# Designing a minibinder for a Bacteroidota short-chain dehydrogenase

Target, a short-chain dehydrogenase from Bacteroidota: MKTIFYITGGSRGIGKALVESALKTNNYFVYGISREQSVEHERYKHVALDLSNTNTLNELELPFDAEANKVVLINNAGMLGKVSPFGRQDNESIIKTHTINAIAPAVLSNWIIKKYSDTATQIVILNVSSGAARYPVAGWGNYCSSKASVDMLSKVIALENSNGKVKVFAVAPGIVDTQMQTEIRQASPSDFSDLQRFKDYKKNGQLSDAQEVAENLMRIVNHPEKHQDTLLDVRKL

Starting binder: MKDPKEILKRLVDAYQNGDDEEYLAWLGEAAYHLFSEEQQERVEEGDGEDEFVSTIQEILGELLNDPDFRKRLQ

A model of the two together, with the target as the first chain:
């Protein structure tokens, strides 16, 4: 039985780790939705889309597979937007951030549910959210508000689909850099040797935890029946 | 402008208290108050929270190497 994944932002970071994790299962097929292709695999196909382009979203068409038994949409693409207080924001950045972070997940979710409701036995939508959806961050108004929009959208779709055929989650993936977090816990602002260790994280700042986060997100989509809440936090599972 | 020493102290305190939401908020305060426009643009280029958080942490490491920034910590 065939499972089809649609993963946005799959070219690097957590998104790439999600693609690679899904491809470890022989009946999983992946459509990677991004501007650039970064994965080559016989069960992977690249879908070149600019999720900041509202005309593209308004006219959205994705590959459809009537043989799919389970369909998973992972809305992982996102941008921070311009770091600035409101009053000094850039209108283009406001529009682009909300389009990528909130409108694209809504349009993609709408397309998936419309196309697959009569053919798939299960639809799972996982929205990568943030603690910033749930706690304000100065200068991040575009990011915070767009992620809060995704949290609310996830709740609404879940309410509309109480029979369990469509399962929707908004998951805060946590901020996990285990080596750096250990060093920060031991640090003192007055201890300059501890601040020197902070500089060394530049060399270790690769997303060493991206695979662990991806595995946790995959467990959710593989076993959606184990999670009753729509809003999840990986650090609390 | 906020004091870099206070921002770093708050960041460490939030992390040590296990408050991931407050830790993220103080990373944001660092990016908002301590970073140059060019450094903020680097953060804004990241795809997804994992990348722009990692970039914030990298830039904080670079600032700790900067003699002018280090003077502000004394």
């Amino acid at each position: 039985m065939k499972t089809i994944f649609y993963i946005t932002g799959g070219s690097r970071g957590i998104g790439k780790a999600l693609v690679e994790s899904a491809l470890k299962t022989n009946n999983y097929f992946v459509y990677g939705i991004s501007r650039e292709q970064s994965v080559e695999h016989e069960r992977y196909k690249h879908v070149a889309l600019d999720l900041s382009n509202t005309n593209t979203l308004n006219e959205l068409e994705l590959p459809f597979d009537a043989e799919a038994n389970k369909v998973v949409l992972i809305n992982n693409a996102g941008m921070l937007g311009k770091v600035s207080p409101f009053g000094r924001q850039d209108n283009e950045s406001i529009i682009k951030t909300h389009t990528i972070n909130a409108i694209a997940p809504a349009v993609l979710s709408n397309w998936i549910i419309k196309k697959y409701s009569d053919t798939a036995t299960q639809i799972v939508i996982l929205n990568v959210s943030s603690g910033a959806a749930r706690y304000p961050v100065a200068g991040w108004g575009n990011y915070c508000s767009s992620k809060a929009s995704v949290d609310m959208l996830s709740k609404v779709i879940a309410l509309e689909n109480s029979n369990g055929k469509v399962k929707v989650f908004a998951v805060a993936p946590g901020i996990v850099d285990t080596q750096m977090q250990t060093e920060i816990r031991q640090a003192s602002p007055s201890d300059f040797s501890d601040l020197q260790r902070f500089k060394d994280y530049k060399k270790n700042g690769q997303l060493s935890d991206a695979q662990e986060v991806a595995e946790n997100l995959m467990r959710i989509v593989n076993h959606p029946e184990k999670h009753q809440d729509t809003l999840l936090d990986v650090r609390k599972l | 402008m906020k004091d870099p020493k206070e921002i770093l102290k708050r960041l460490v305190d939030a992390y040590q208290n296990g408050d991931d939401e407050e830790y993220l908020a103080w990373l944001g305060e660092a990016a908002y108050h301590l970073f140059s426009e060019e450094q903020q643009e680097r953060v804004e280029e990241g795809d997804g929270e994992d990348e722009f958080v990692s970039t914030i942490q990298e830039i904080l490491g670079e600032l700790l190497n900067d003699p002018d920034f280090r003077k502000r910590l004394q």

All structures and binding effects described here are computed predictions, and none has been tested in the laboratory.

## Around the target's V83

Q: Binder A31 grazes target V83, while binder E44 lies against target G81, K82 and V83, hydrogen-bonding to the V83 backbone. What do A31N and E44S do?

A: Computed binding goes up, and this design becomes the parent sequence. N31 sits more fully against V83, and S44 hydrogen-bonds to the G81 backbone. Either substitution could be responsible.

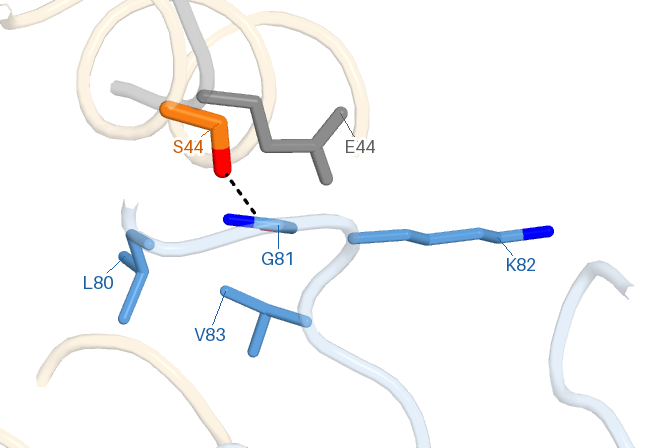
E44S beside target G81 to V83, with the old side chain gray, the new one orange and target residues blue. The close-ups each come from a single predicted structure, whose polar contacts are dashed; the text counts only contacts that most of the models share.

Q: Binder Y32 covers target V83, S84, P85, A138 and G139. How does Y32L fare?

A: It outperforms the parent sequence in silico and is carried forward. L32 keeps these contacts except P85. A compact nonpolar side chain probably fits this patch better than a ring.

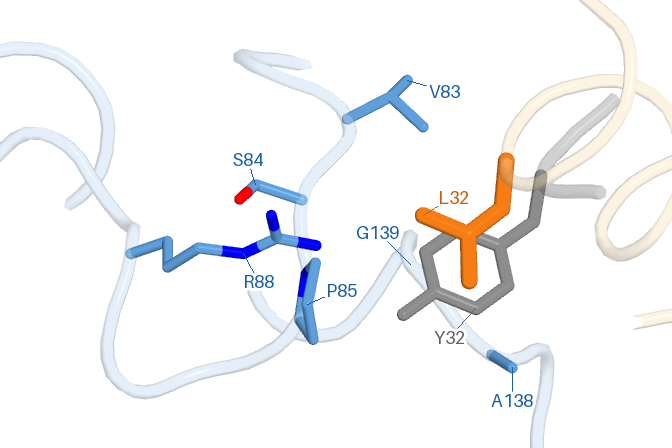
Y32L with target V83, S84, P85, A138 and G139.

## The target's I184, R12 and F198

Q: Binder Q16 rests against target I184. What follows from Q16R?

A: Predicted affinity is about the same, so Q16 stays. R16 hydrogen-bonds to the target backbone at I184, A187 and S188 and forms a salt bridge with D194. These additions bring no evident gain, perhaps because exposed polar groups already interact well with water.

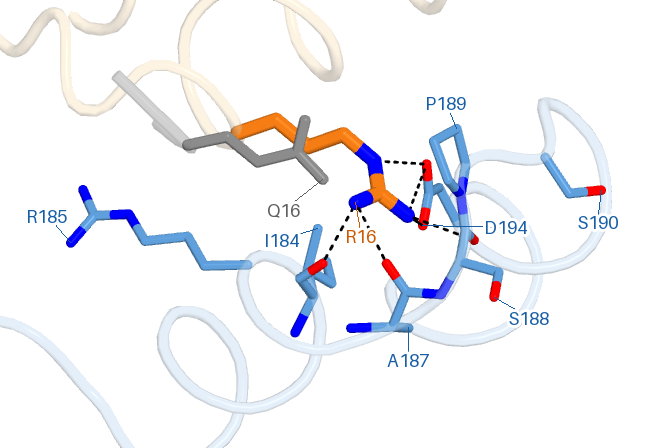
Q16R with target I184, A187, S188, P189 and D194.

Q: Binder D47 forms a salt bridge with target R12, binder G48 skims target G78, and binder Q57 leans on target Y201. What about D47E, G48S and Q57I?

A: The design is a better predicted binder and becomes the parent sequence. E47 keeps the salt bridge, S48 brushes target I14, and I57 settles against target F198. That nonpolar pairing is a plausible benefit, though no substitution is tested alone.

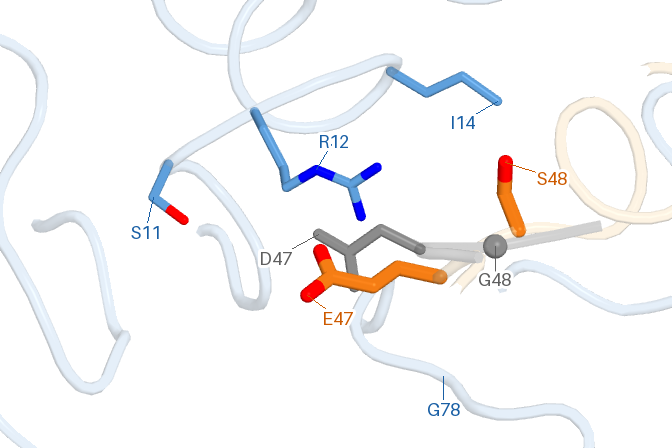
D47E and G48S near target R12, I14 and G78.

## Along the binder's first, second and fourth helices

Q: Binder L32 fills the patch at target V83, S84, A138 and G139, and binder S54 just reaches target K202. What happens with L32W and S54E?

A: Computed binding goes down sharply, and both are dropped. W32 trades target S84 for P85, and E54 meets target K203. Binder F52 and I57 lose target W140 and F198, respectively. Tryptophan may be too bulky, but S54E could contribute.

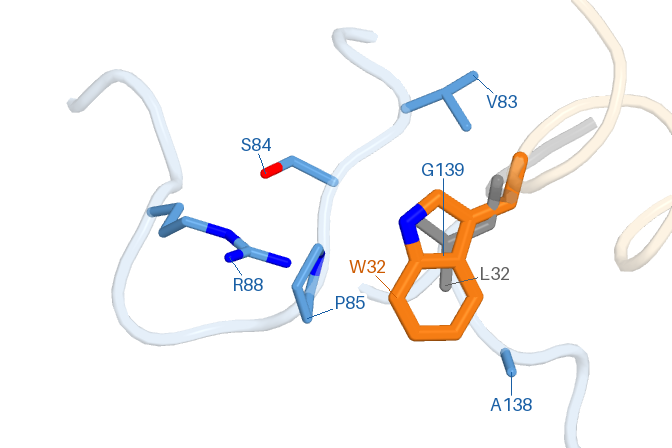
L32W with target V83, S84, P85, A138 and G139.

Q: Binder Q16 now touches target I184 and R185 and hydrogen-bonds to the I184 and A187 backbone. Binder L24 nestles against target A132, V137 and W140, and binder E47 pairs with R12. How do Q16E, L24N and E47I fare?

A: The design underperforms badly in silico and is set aside. The binder moves, E16 has no lasting partner, and I47 cannot form the salt bridge. N24 hydrogen-bonds to the target's G131 and Y135 backbone but leaves A132 and W140. Any of these losses may matter.

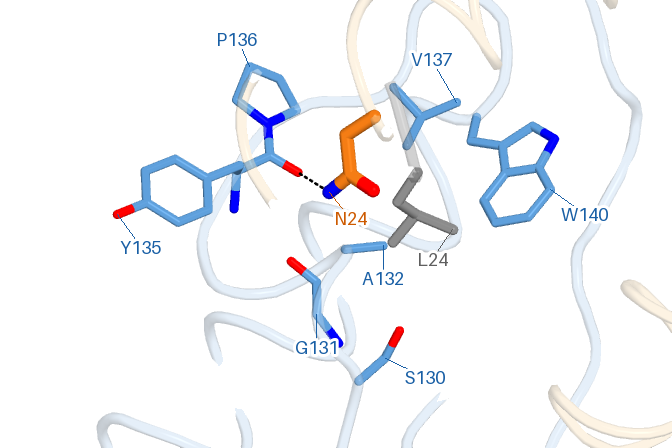
L24N with target G131, A132, Y135, V137 and W140.

Q: Binder L11 grazes target F198. Binder Y15 lies along target M180, Q181 and I184, hydrogen-bonding to the M180 and Q181 backbone, and binder E47 pairs with R12. What do L11Y, Y15A and E47G do?

A: Predicted affinity is much lower, so none is kept. The binder repositions and Y11 presses against F198, but A15 loses its hold and G47 only skims R12. Removing these side chains probably costs more than the new ring offers.

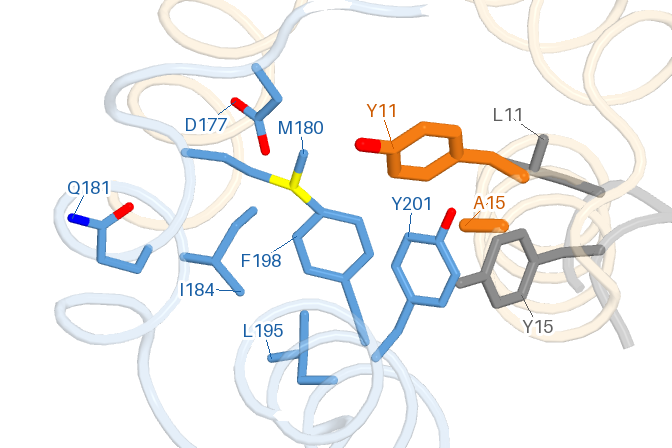
Y15A and L11Y with target M180, Q181, I184 and F198.

## The target's R12 and the surfaces near V83 and I184

Q: Binder E47 both lies against target R12 and pairs with its charge. What does E47L alone do?

A: It is expected to hurt greatly, and E47 stays. L47 still touches R12, but the salt bridge is gone, as is binder E49's hydrogen bond to target Y143. This suggests that the negative charge matters and mere contact cannot replace it.

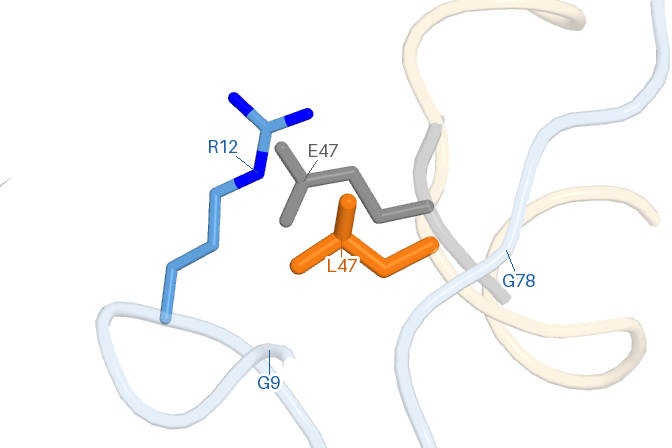
E47L near target G9, R12 and G78.

Q: Binder Q16 hydrogen-bonds to the target's I184 and A187 backbone, binder E29 brushes target A138, and binder L32 occupies the V83 patch. What comes of Q16I, E29R and L32Y?

A: This is a far poorer predicted binder, and it is discarded. In a changed orientation, I16 meets target Y201, R29 finds no stable partner, and Y32 gains P85 but loses V83. The result agrees with the earlier preference for leucine over tyrosine, without isolating it.

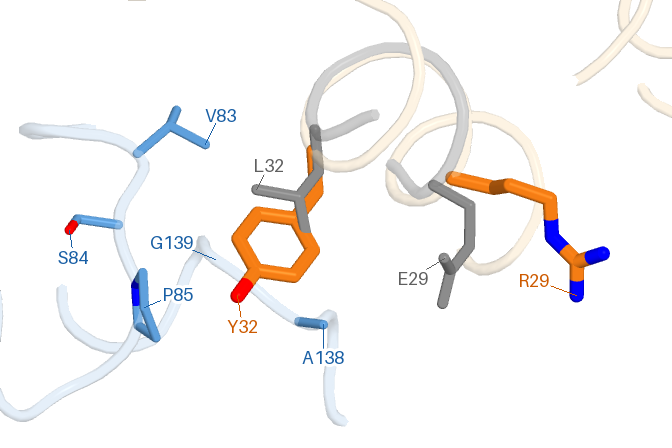
L32Y and E29R with target V83, S84, P85, A138 and G139.

Q: Binder Q16 hydrogen-bonds to the target backbone at I184 and A187, and binder I57 rests on target F198. How do Q16E and I57E compare?

A: Computed binding goes down, leaving the parent sequence unchanged. E16 forms a salt bridge with target R197 and a hydrogen bond with Y201, while E57 pairs with target K202. These exposed charge pairs may not repay the lost contacts at I184 and F198.

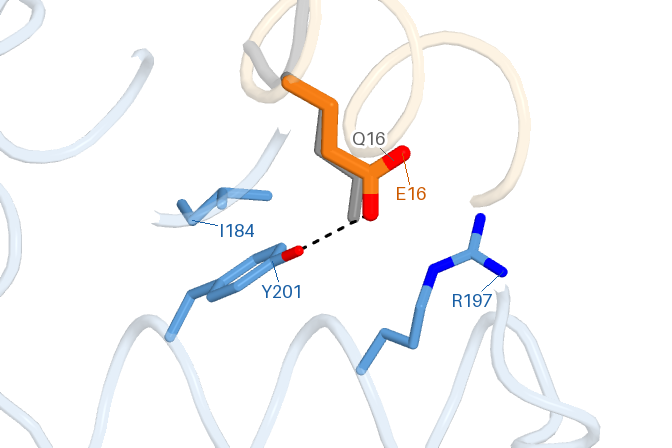
Q16E with target I184, R197 and Y201, the old binder overlaid on the new pose.

Q: Binder L32 sits against target V83, S84, A138 and G139. What is the effect of L32D?

A: Predicted affinity is far lower, so leucine remains. D32 makes no persistent contact, and the binder is displaced. A short, charged side chain probably prefers water to this largely nonpolar patch.

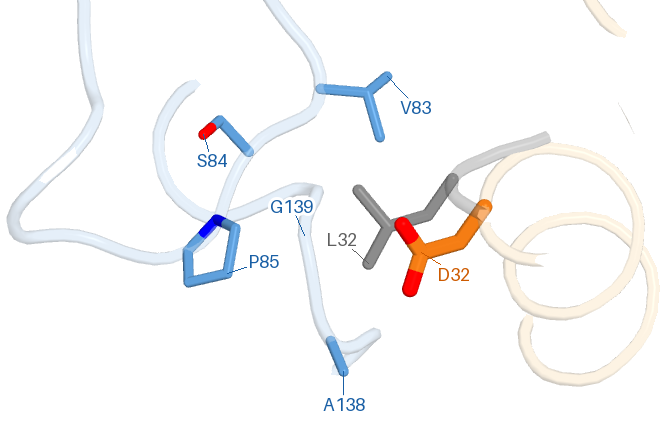
L32D with target V83, S84, P85, A138 and G139.

Q: Binder L8 touches target L195, binder L11 grazes target F198, and binder E47 pairs with R12. What about L8F, L11E and E47Q?

A: The design underperforms by a wide margin in silico and is not kept. F8 meets target F192, and E11 has no regular contact. Q47 hydrogen-bonds to R12 and, through its backbone, to target G78, but lacks a charge. That echoes E47L, although the other substitutions may share the blame.

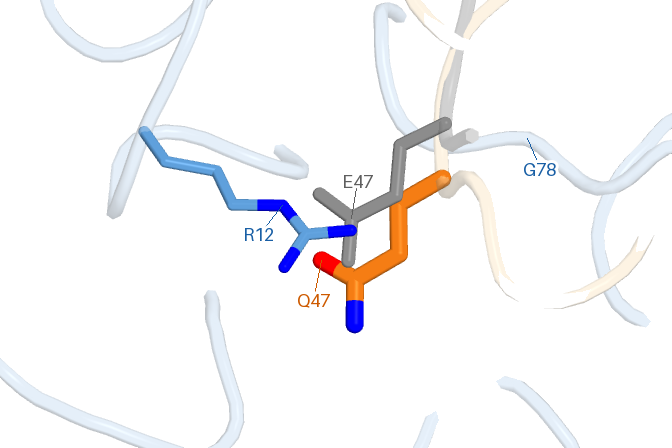
E47Q with target R12 and G78.

## The target's W140 and the stretch from D177 to K199

Q: Binder G28 lightly touches target V137, A138 and W140, and binder G61 skims target K199. What do G28W and G61Q do?

A: They are expected to hurt severely and are dropped. No reliable binding arrangement emerges, so there are no new contacts to interpret. Glycine may allow a close approach that larger side chains block, at either position or both.

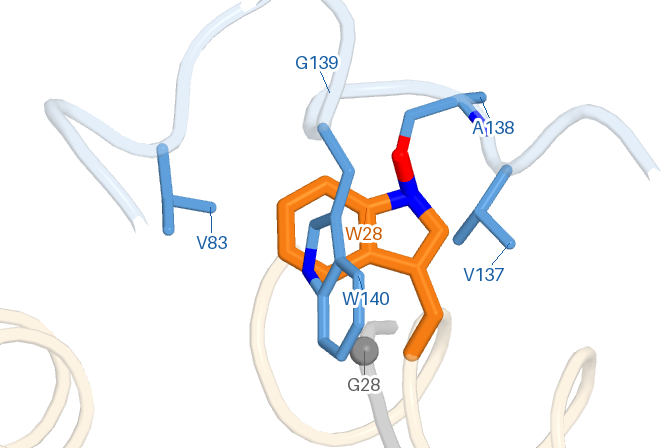
G28W near target V137, A138, G139 and W140.

Q: Binder V12 only brushes target I184, L195 and F198. How does V12M fare?

A: Computed binding is essentially unchanged, and V12 stays. M12 lies against target D194, L195 and F198. The contacts do not explain why this closer fit brings no gain.

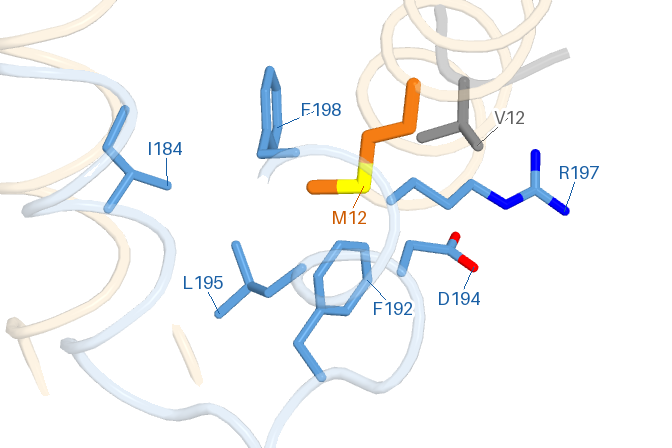
V12M with target I184, D194, L195 and F198.

Q: Binder Y15 lies along target M180, Q181 and I184, binder E47 pairs with R12, and binder L73 touches target F192. What follows from Y15F, E47I and L73D?

A: The design is a poorer predicted binder and is set aside. The binder sits differently, with F15 against target D177 and R235, I47 beside R12 without a salt bridge, and D73 disengaged. The missing charge at 47 is a likely contributor, but the effects cannot be separated.

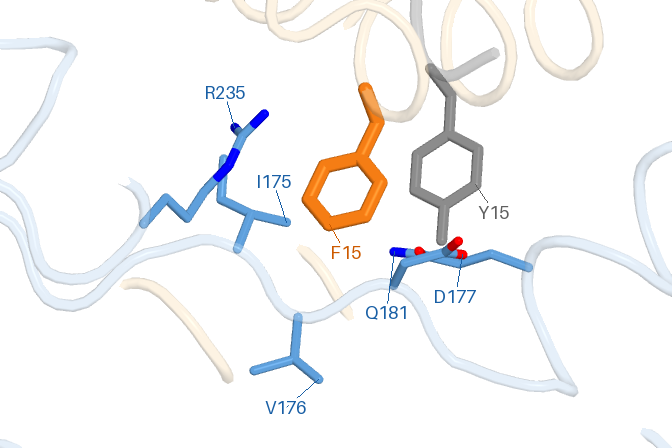
Y15F with target D177, Q181 and R235, the old binder overlaid on the new pose.

Q: Binder Y15 touches target M180, Q181 and I184 and hydrogen-bonds to the M180 and Q181 backbone. What does Y15I alone do?

A: It performs about equally in silico, and Y15 is retained. I15 keeps contact with Q181 and I184, and its backbone hydrogen-bonds to target R185. Tyrosine's own hydrogen bonds therefore appear replaceable.

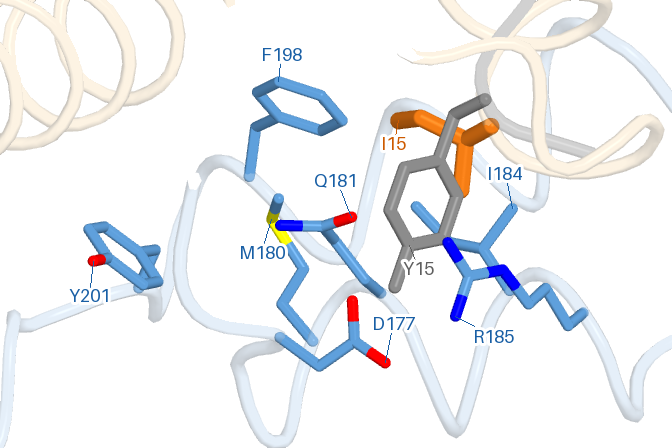
Y15I with target M180, Q181, I184 and R185.

## What the target favors

The best design carries A31N, Y32L, E44S, D47E, G48S and Q57I. Its predicted affinity is much higher than the starting binder's, and its interface is modeled with confidence.

Final binder: MKDPKEILKRLVDAYQNGDDEEYLAWLGEANLHLFSEEQQERVSEGESEDEFVSTIIEILGELLNDPDFRKRLQ

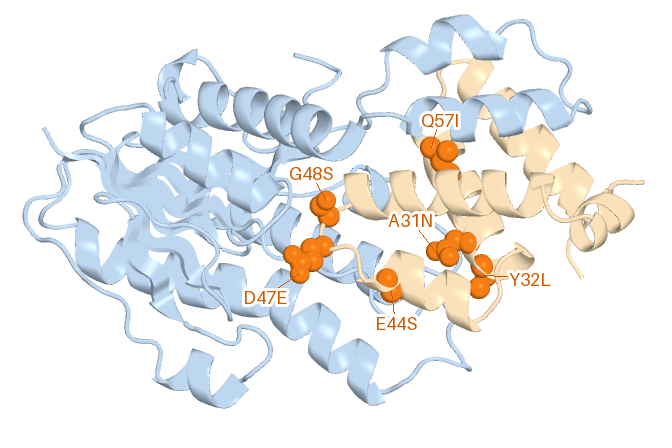
The final complex, with the target pale blue, the binder pale orange and side chains that differ from the start as orange spheres.

The predictions most clearly favor a compact nonpolar residue at binder position 32, against target V83 and A138, and an acidic residue at 47, facing target R12. Leucine and glutamate fill these roles, while aspartate at 32 and leucine at 47 are each strongly disfavored.

Evidence from combined substitutions more tentatively favors nonpolar binder L24 against target V137 and W140, I57 against target F198, and polar N31 and S44 near target V83 and G81. Binder position 15 accepts tyrosine or isoleucine against target Q181 and I184, 16 accepts glutamine or arginine, and 12 accepts valine or methionine. Binder F52 against target W140 and Y143, and D20 paired with target R235, also contribute contacts but are never varied.

The models argue against large rings at 32, against enlarging both G28 and G61, and against trading established nonpolar contacts for exposed salt bridges.